Engineer: The target is a DUF5640 domain-containing protein from Sphingobacterium cellulitidis.

Target sequence: MLAIEKRVKLLTKKLVIATIAVLSFTSCSEEEPIVKSEYIVGRWVLADGKSVPALNLHENNTYEFEISSNADKNVKGNYTYSKYVLTLKNLFDIVYVVTFKNDNEIVLDEISNTAAPDVLHLVRD

Starting nanobody, numbered sequentially along its chain: QVQLVESGGGLVQAEGSLRLSCLVSGDLFSFATLGWYRQAPGKQREFVARITSGGTINYADSVRGRFTISKDNSKKTLYLQMGSLQPEDTAVYYCRLMLFTIYWGQGTQVTVSS

Here is the predicted structure of the unmutated complex.
């Protein structure tokens, strides 16, 4: 009876240790970037493959428009995003309807200029 | 810093022609949508013509067939060739650059006398 109880406790302790190690390993693995479905946050570049100009959308609802490699010349502002409507706030608000082609490619259809709306194709950098 | 400087405005007789130029400083010229807008006294600024980075061109109905937009990437210059000018074309003409942010020039006056 006592020897069996010691074996069960040892097996239970080994199972708990293995579970903790799996969870810790899984947690370390989850530090890799995870692309969320239809997630606007990130650094977006024109589909031509250049690293600038870029639109950088942050989780705190701020953006940076990166014009050149010199970050001091970035244009900064606040954005809103809801129901696929992206608004870049500055002196003149620019409003887009966002279409996700996949998690890493979007099309921005401008709606703030009804006379000559623009269309932009962006890829996640 | 992106800056836009218009030139080529002036006084012209009806049925005459002018060419406007817009010199763009900075690195956005080849990536942005470029356009011409105009504002007559007492009216809101209105669209005239645009050219996208991909080369798609659009005109306002009131100028189609009379005006031609073009650009020269090596000179970072946007053009508006205006023909068959009428008194209703009288306005301040503005160059516009758009890529996530709007940039305007100071404008150039075009006056068409009858």
């Amino acid at each position: 009876m006592l020897a069996i109880e010691k074996r069960v406790k040892l097996l239970t302790k080994k199972l708990v240790i293995a579970t903790i190690a799996v969870l810790s390993f899984t947690s370390c693995s989850e530090e890799e970037p995870i692309v969320k479905s239809e997630y606007i946050v990130g650094r977006w570049v024109l589909a031509d493959g250049k690293s600038v100009p870029a639109l950088n959308l942050h989780e705190n609802n701020t953006y940076e428009f990166e014009i050149s490699s010199n970050a001091d010349k970035n244009v900064k502002g606040n954005y809103t995003y809801s129901k696929y409507v992206l608004t870049l706030k500055n002196l003149f608000d620019i409003v887009y309807v966002v279409t996700f082609k996949n998690d890493n490619e979007i099309v921005l259809d401008e709606i703030s200029n009804t006379a000559a709306p623009d269309v932009l194709h962006l890829v996640r950098d | 810093q992106v800056q836009l400087v218009e030139s080529g405005g002036g006084l012209v007789q009806a049925e005459g022609s002018l060419r406007l130029s817009c010199l763009v400083s900075g690195d956005l010229f080849s990536f942005a949508t470029l356009g011409w807008y105009r504002q007559a006294p007492g009216k809101q600024r209105e669209f005239v013509a645009r050219i996208t980075s991909g080369g798609t061109i659009n005109y306002a109905d009131s100028v189609r067939g009379r005006f031609t937009i073009s650009k020269d990437n090596s000179k970072k210059t946007l053009y508006l060739q205006m023909g068959s000018l009428q008194p209703e074309d009288t306005a301040v003409y503005y160059c516009r650059l758009m890529l996530f942010t709007i940039y305007w020039g100071q404008g150039t006056q075009v006056t068409v006398s009858s």

Analyst: All structures and outcomes here are computed, and none is confirmed by experiment.

Engineer: What does Met98Pro do in the binder's CDR3?

Analyst: It is predicted to be strongly deleterious. Met98 rests against the target's Ile94, whereas the mutant has no reliably placed complex. Proline restricts the backbone and removes its amide hydrogen, which may distort CDR3.

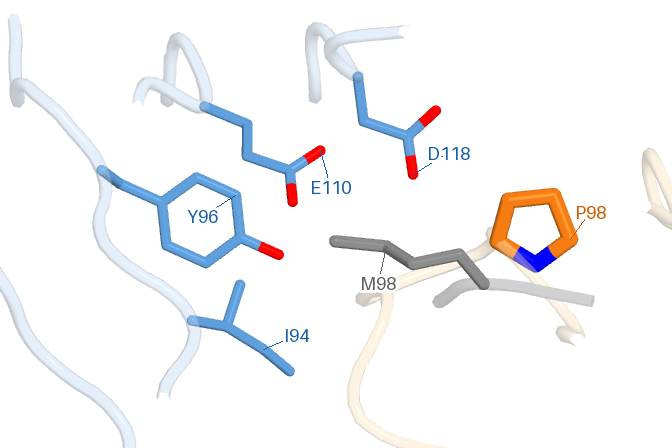
Met98Pro beside target Ile94, Tyr96, Glu110 and Asp118, with the old side chain gray, the new one orange and target residues blue. Dashes in these pictures mark polar contacts in a single prediction; the discussion ignores those that don't recur across predictions.

Engineer: And Tyr103Phe, further along CDR3?

Analyst: That comes out ahead in the prediction and becomes the parent. Tyrosine grazes the target's Phe65, Ile67 and Val75, and phenylalanine only brushes Ile67. Shedding a hydroxyl may suit these nonpolar neighbors, but the contacts don't explain the gain.

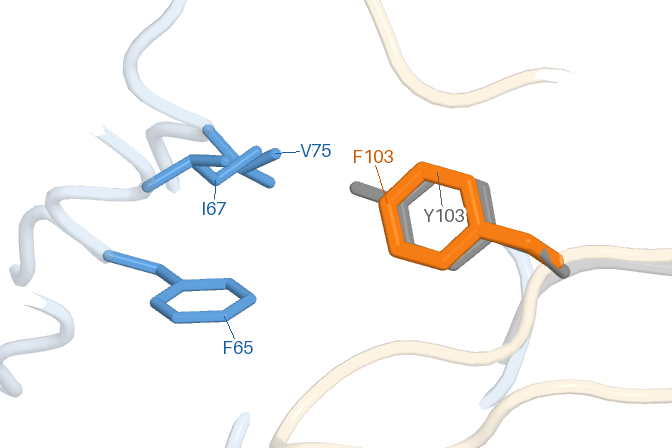
Tyr103Phe with target Phe65, Ile67 and Val75.

Engineer: How does Thr101Ile fare in the same loop?

Analyst: The replacement is predicted to be beneficial and is carried forward. Threonine packs against the target's Phe65 alone, while isoleucine also reaches Val75, Leu88 and Asn90, probably filling a largely hydrophobic patch better. Binder Phe100 gives up target Leu88, but binder Asp27 meets target Ser68, binder Met98 meets target Tyr96, and binder Arg96 forms a salt bridge with target Glu110.

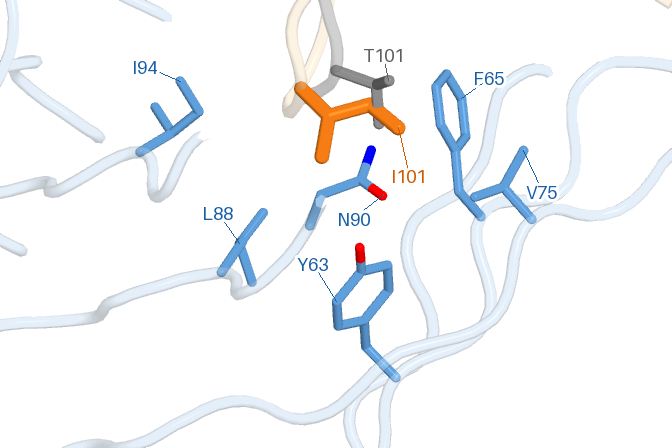
Thr101Ile among target Tyr63, Phe65, Val75, Leu88, Asn90 and Ile94.

Engineer: What about Arg50Tyr in CDR2?

Analyst: It falls behind the parent in the prediction. Both side chains lie against the target's Ala116, but only arginine hydrogen-bonds to the backbone of target Pro117. Losing that link to the loop is a plausible cost, and binder Asp27 also leaves target Ser68.

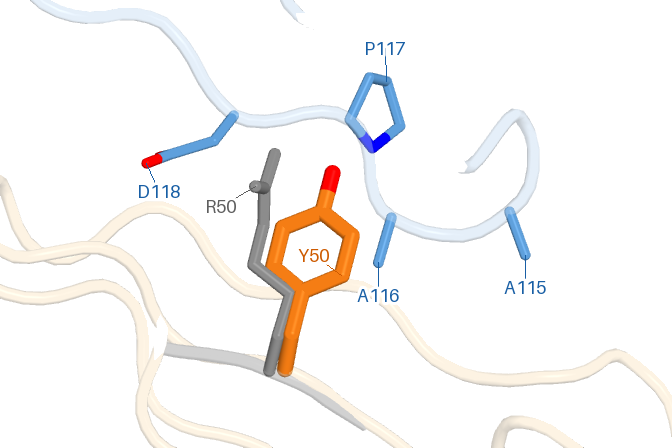
Arg50Tyr next to target Ala115, Ala116, Pro117 and Asp118.

Engineer: What happens with Arg96Pro, at the base of CDR3?

Analyst: The prediction is deleterious. The salt bridge to target Glu110 goes, and proline makes no lasting contact. Binder Arg50 pairs with Glu110 instead, abandoning the backbone of target Pro117, and binder Phe47 loses target Ala116. The rearrangement suggests that proline disturbs more than one charge pair.

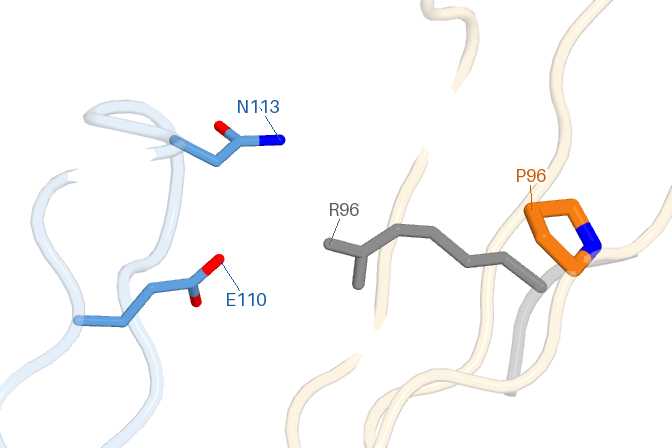
Arg96Pro with target Glu110 and Asn113.

Engineer: And Leu99Arg, in the middle of that loop?

Analyst: This mutant comes out far behind, with no dependable binding mode predicted. Leucine nestles among the target's Pro53, Phe65 and Leu120. Burying a long, charged side chain in those nonpolar surroundings is likely to be costly.

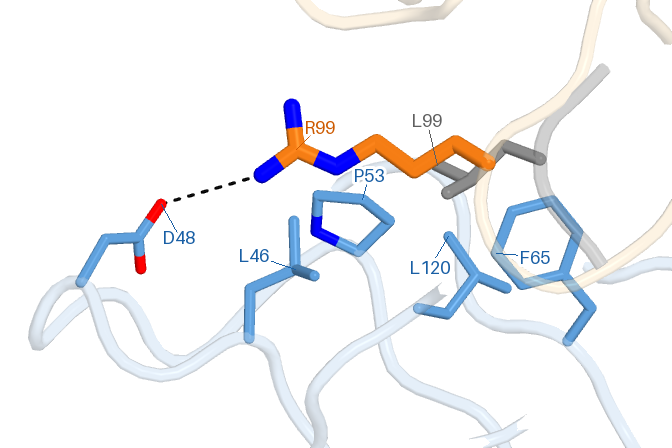
Leu99Arg near target Leu46, Asp48, Pro53, Phe65 and Leu120.

Engineer: Back at binder position 98, what does Met98Leu give?

Analyst: It is predicted to be deleterious. Methionine spans the target's Ile94, Tyr96 and Glu110, while leucine keeps Ile94 and touches Asp118 instead. Binder Arg50 gains a salt bridge to that aspartate, but binder Leu99 loses target Leu120 and binder Ile101 loses target Asn90. A flexible, unbranched chain seems to seat CDR3 better.

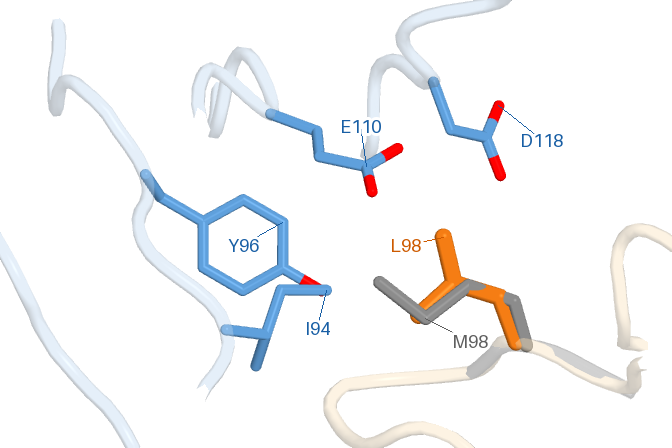
Met98Leu beside target Ile94, Tyr96, Glu110 and Asp118.

Engineer: How about Arg96Lys in the binder?

Analyst: That is predicted to be neutral, so the parent keeps arginine. Lysine lacks the salt bridge to target Glu110 and only skims target Asn113, and binder Met98 loses target Tyr96. The bridge therefore looks dispensable. Proline's penalty here may come from its backbone constraint or from the missing positive charge.

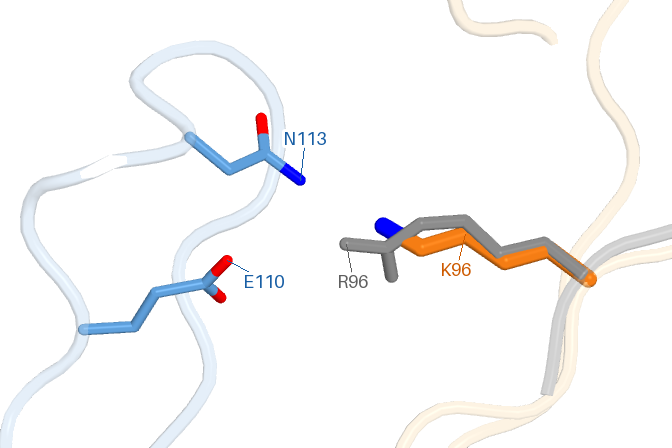
Arg96Lys with target Glu110 and Asn113.

Engineer: What does Phe100Leu do to CDR3?

Analyst: The prediction puts it far behind. Phenylalanine sits against the target's Leu55, Phe65, Leu120 and Leu122, with a backbone hydrogen bond to target Tyr96. Leucine picks up target Leu88 but loses Leu122 and the hydrogen bond, and binder Val2 and Asp27 slip off target Ile67 and Ser68. This hydrophobic hollow between strand residues apparently needs the larger, flat ring.

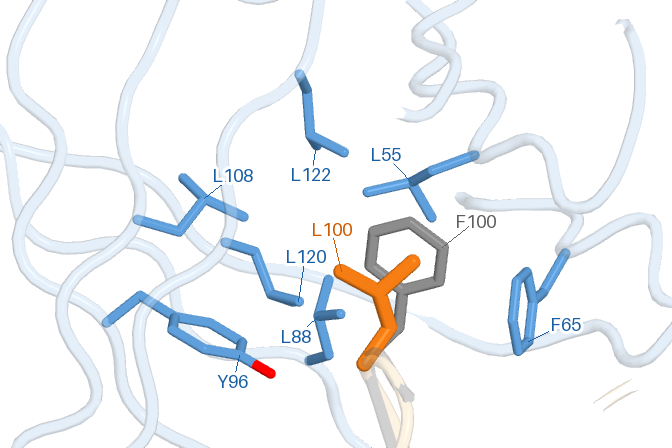
Phe100Leu among target Leu55, Phe65, Leu88, Tyr96, Leu108, Leu120 and Leu122.

Engineer: Moving to CDR1, what about Phe31Met?

Analyst: The replacement is predicted to be deleterious. Methionine retains the target's Leu46 and Pro53 but not its Lys50. Binder Thr33 gains packing on target Asp118, while binder Met98 loses target Tyr96 and Glu110. The cost may lie in those wider shifts, though the contacts leave the cause uncertain.

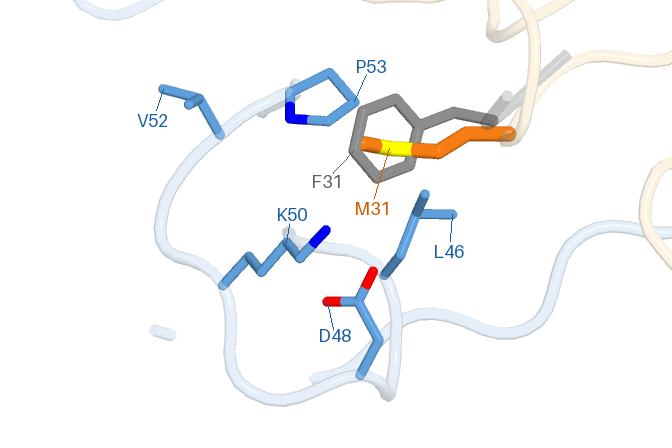
Phe31Met near target Leu46, Asp48, Lys50, Val52 and Pro53.

Engineer: And Ile102Val in CDR3?

Analyst: It comes out ahead in the prediction and is the new parent. Isoleucine leans on the target's Ile94, and valine holds that contact while adding Phe92. The shorter branched side chain may let the loop settle closer to this nonpolar surface.

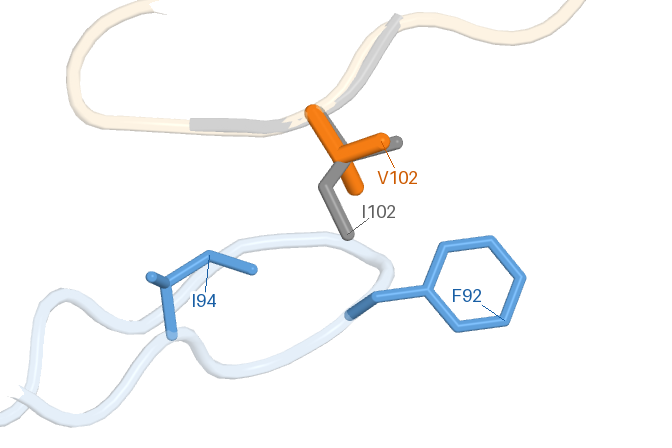
Ile102Val against target Phe92 and Ile94.

Engineer: What is the effect of Phe31Thr in CDR1?

Analyst: The prediction is essentially unchanged, and phenylalanine stays. In this parent, Phe31 packs against just Leu46 and Pro53 of the target, and threonine does the same. An aromatic ring seems unnecessary here.

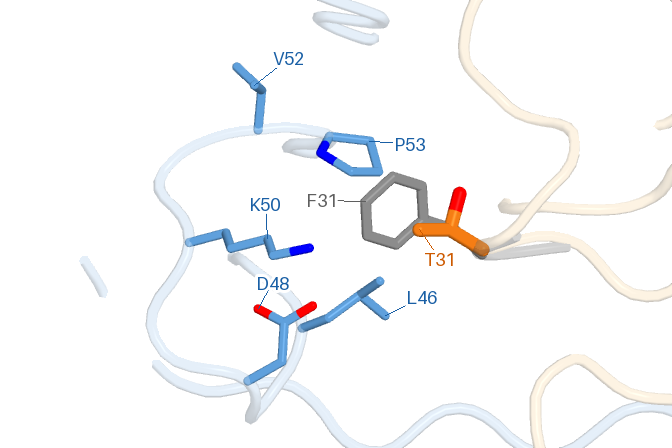
Phe31Thr near target Leu46, Asp48, Lys50, Val52 and Pro53.

Engineer: What about Phe103Leu in CDR3?

Analyst: It is predicted to be strongly deleterious. Binder Phe103 by now packs against the target's Phe65, whereas leucine finds no stable partner. Binder Met98 also loses target Tyr96 and Glu110, and binder Asp27 loses target Ser68. The ring probably supplies reach and aromatic packing that help position the loop.

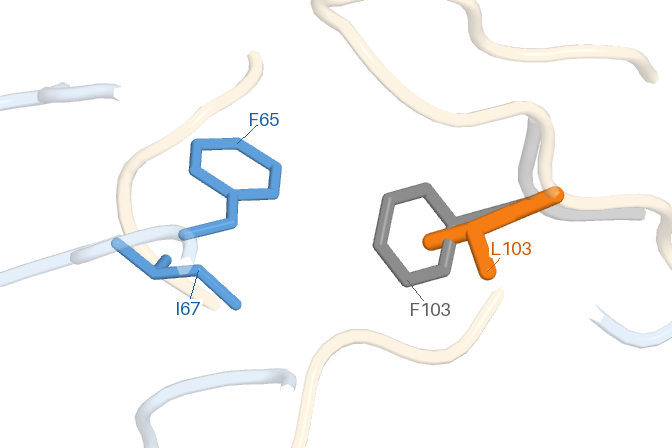
Phe103Leu with target Phe65 and Ile67.

Engineer: How does Asn58Trp in CDR2 compare?

Analyst: That mutant trails far behind in the prediction. Asparagine has no consistent target contact, and tryptophan merely grazes the target's Ala115. Its bulk might disturb neighboring binder residues, but the contacts don't account for so large a loss.

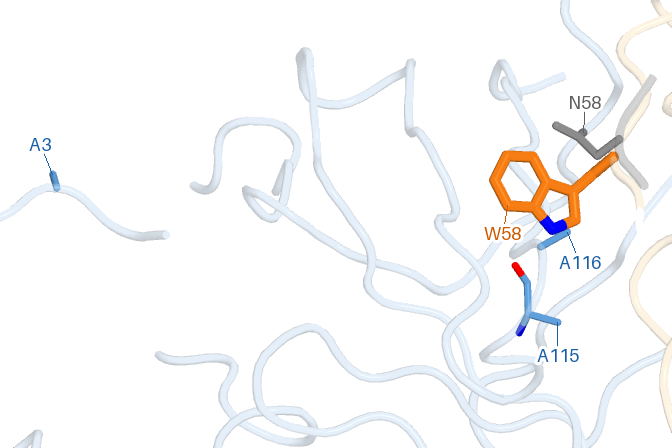
Asn58Trp with target Ala3, Ala115 and Ala116.

Engineer: And Ile101Ser in CDR3?

Analyst: A strongly deleterious effect is predicted. Serine keeps the target's Phe65 but loses Val75, Leu88 and Asn90. Binder Phe100 gains packing on target Leu88 and Tyr96 but drops its backbone hydrogen bond, and the salt bridge from binder Arg96 breaks. Like threonine, serine is presumably too small and polar for this patch.

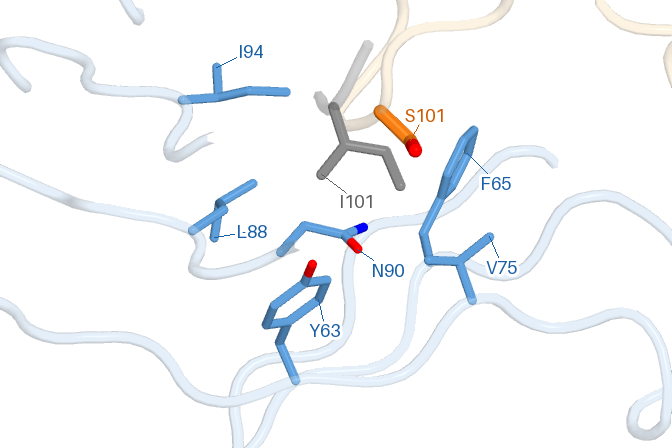
Ile101Ser among target Tyr63, Phe65, Val75, Leu88, Asn90 and Ile94.

Engineer: What does Phe31Asp do in CDR1?

Analyst: It is predicted to be neutral, leaving the parent in place. Aspartate preserves the contacts with the target's Leu46 and Pro53 and forms a salt bridge with its Lys50, but also lies near its negatively charged Asp48. Attraction and repulsion may cancel. With threonine tolerated too, methionine's penalty in the earlier parent is unlikely to reflect the missing ring alone.

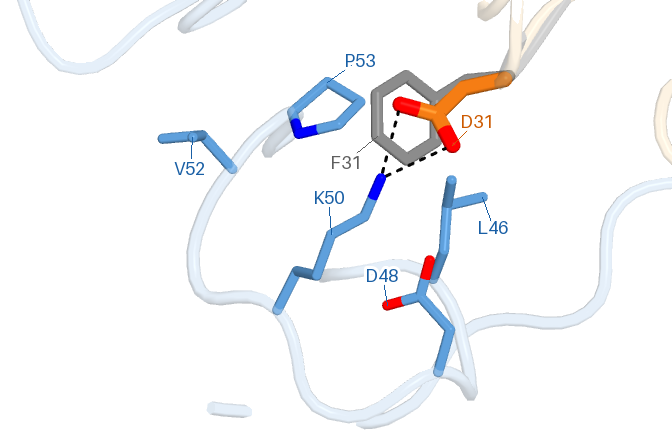
Phe31Asp near target Leu46, Asp48, Lys50, Val52 and Pro53.

Engineer: Which design is best overall?

Analyst: The one combining Thr101Ile, Ile102Val and Tyr103Phe. It comes out far ahead of the starting nanobody in the prediction, with a confidently modelled interface.

Final sequence: QVQLVESGGGLVQAEGSLRLSCLVSGDLFSFATLGWYRQAPGKQREFVARITSGGTINYADSVRGRFTISKDNSKKTLYLQMGSLQPEDTAVYYCRLMLFIVFWGQGTQVTVSS

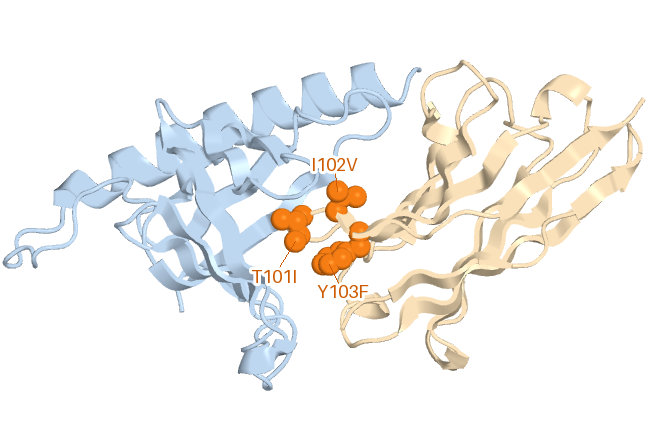
The whole final complex, with the target pale blue, the binder pale orange and the side chains that differ from the start as orange spheres.

Engineer: So what does this target want from a binder?

Analyst: The predictions favor a hydrophobic CDR3, from binder position 98 to 103, laid across the target's nonpolar strand residues around Phe65 and Ile94. Shape matters at each position: flexible methionine at 98, nonpolar leucine at 99, a phenylalanine ring at 100, isoleucine at 101, compact valine at 102, and phenylalanine at 103.

Around that core, they favor binder Arg50 reaching the backbone of target Pro117. Binder Leu28, Thr33, Tyr37 and Phe47 also contact the target, though no mutant tests them. Binder position 96 accepts arginine or lysine, and position 31 accepts phenylalanine, threonine or aspartate.

The binder replacements the predictions disfavor are proline at 96 or 98, arginine at 99, small polar residues at 101, and leucine at 98, 100 or 103. Outside CDR3, they argue against methionine at 31, tyrosine at 50 and tryptophan at 58.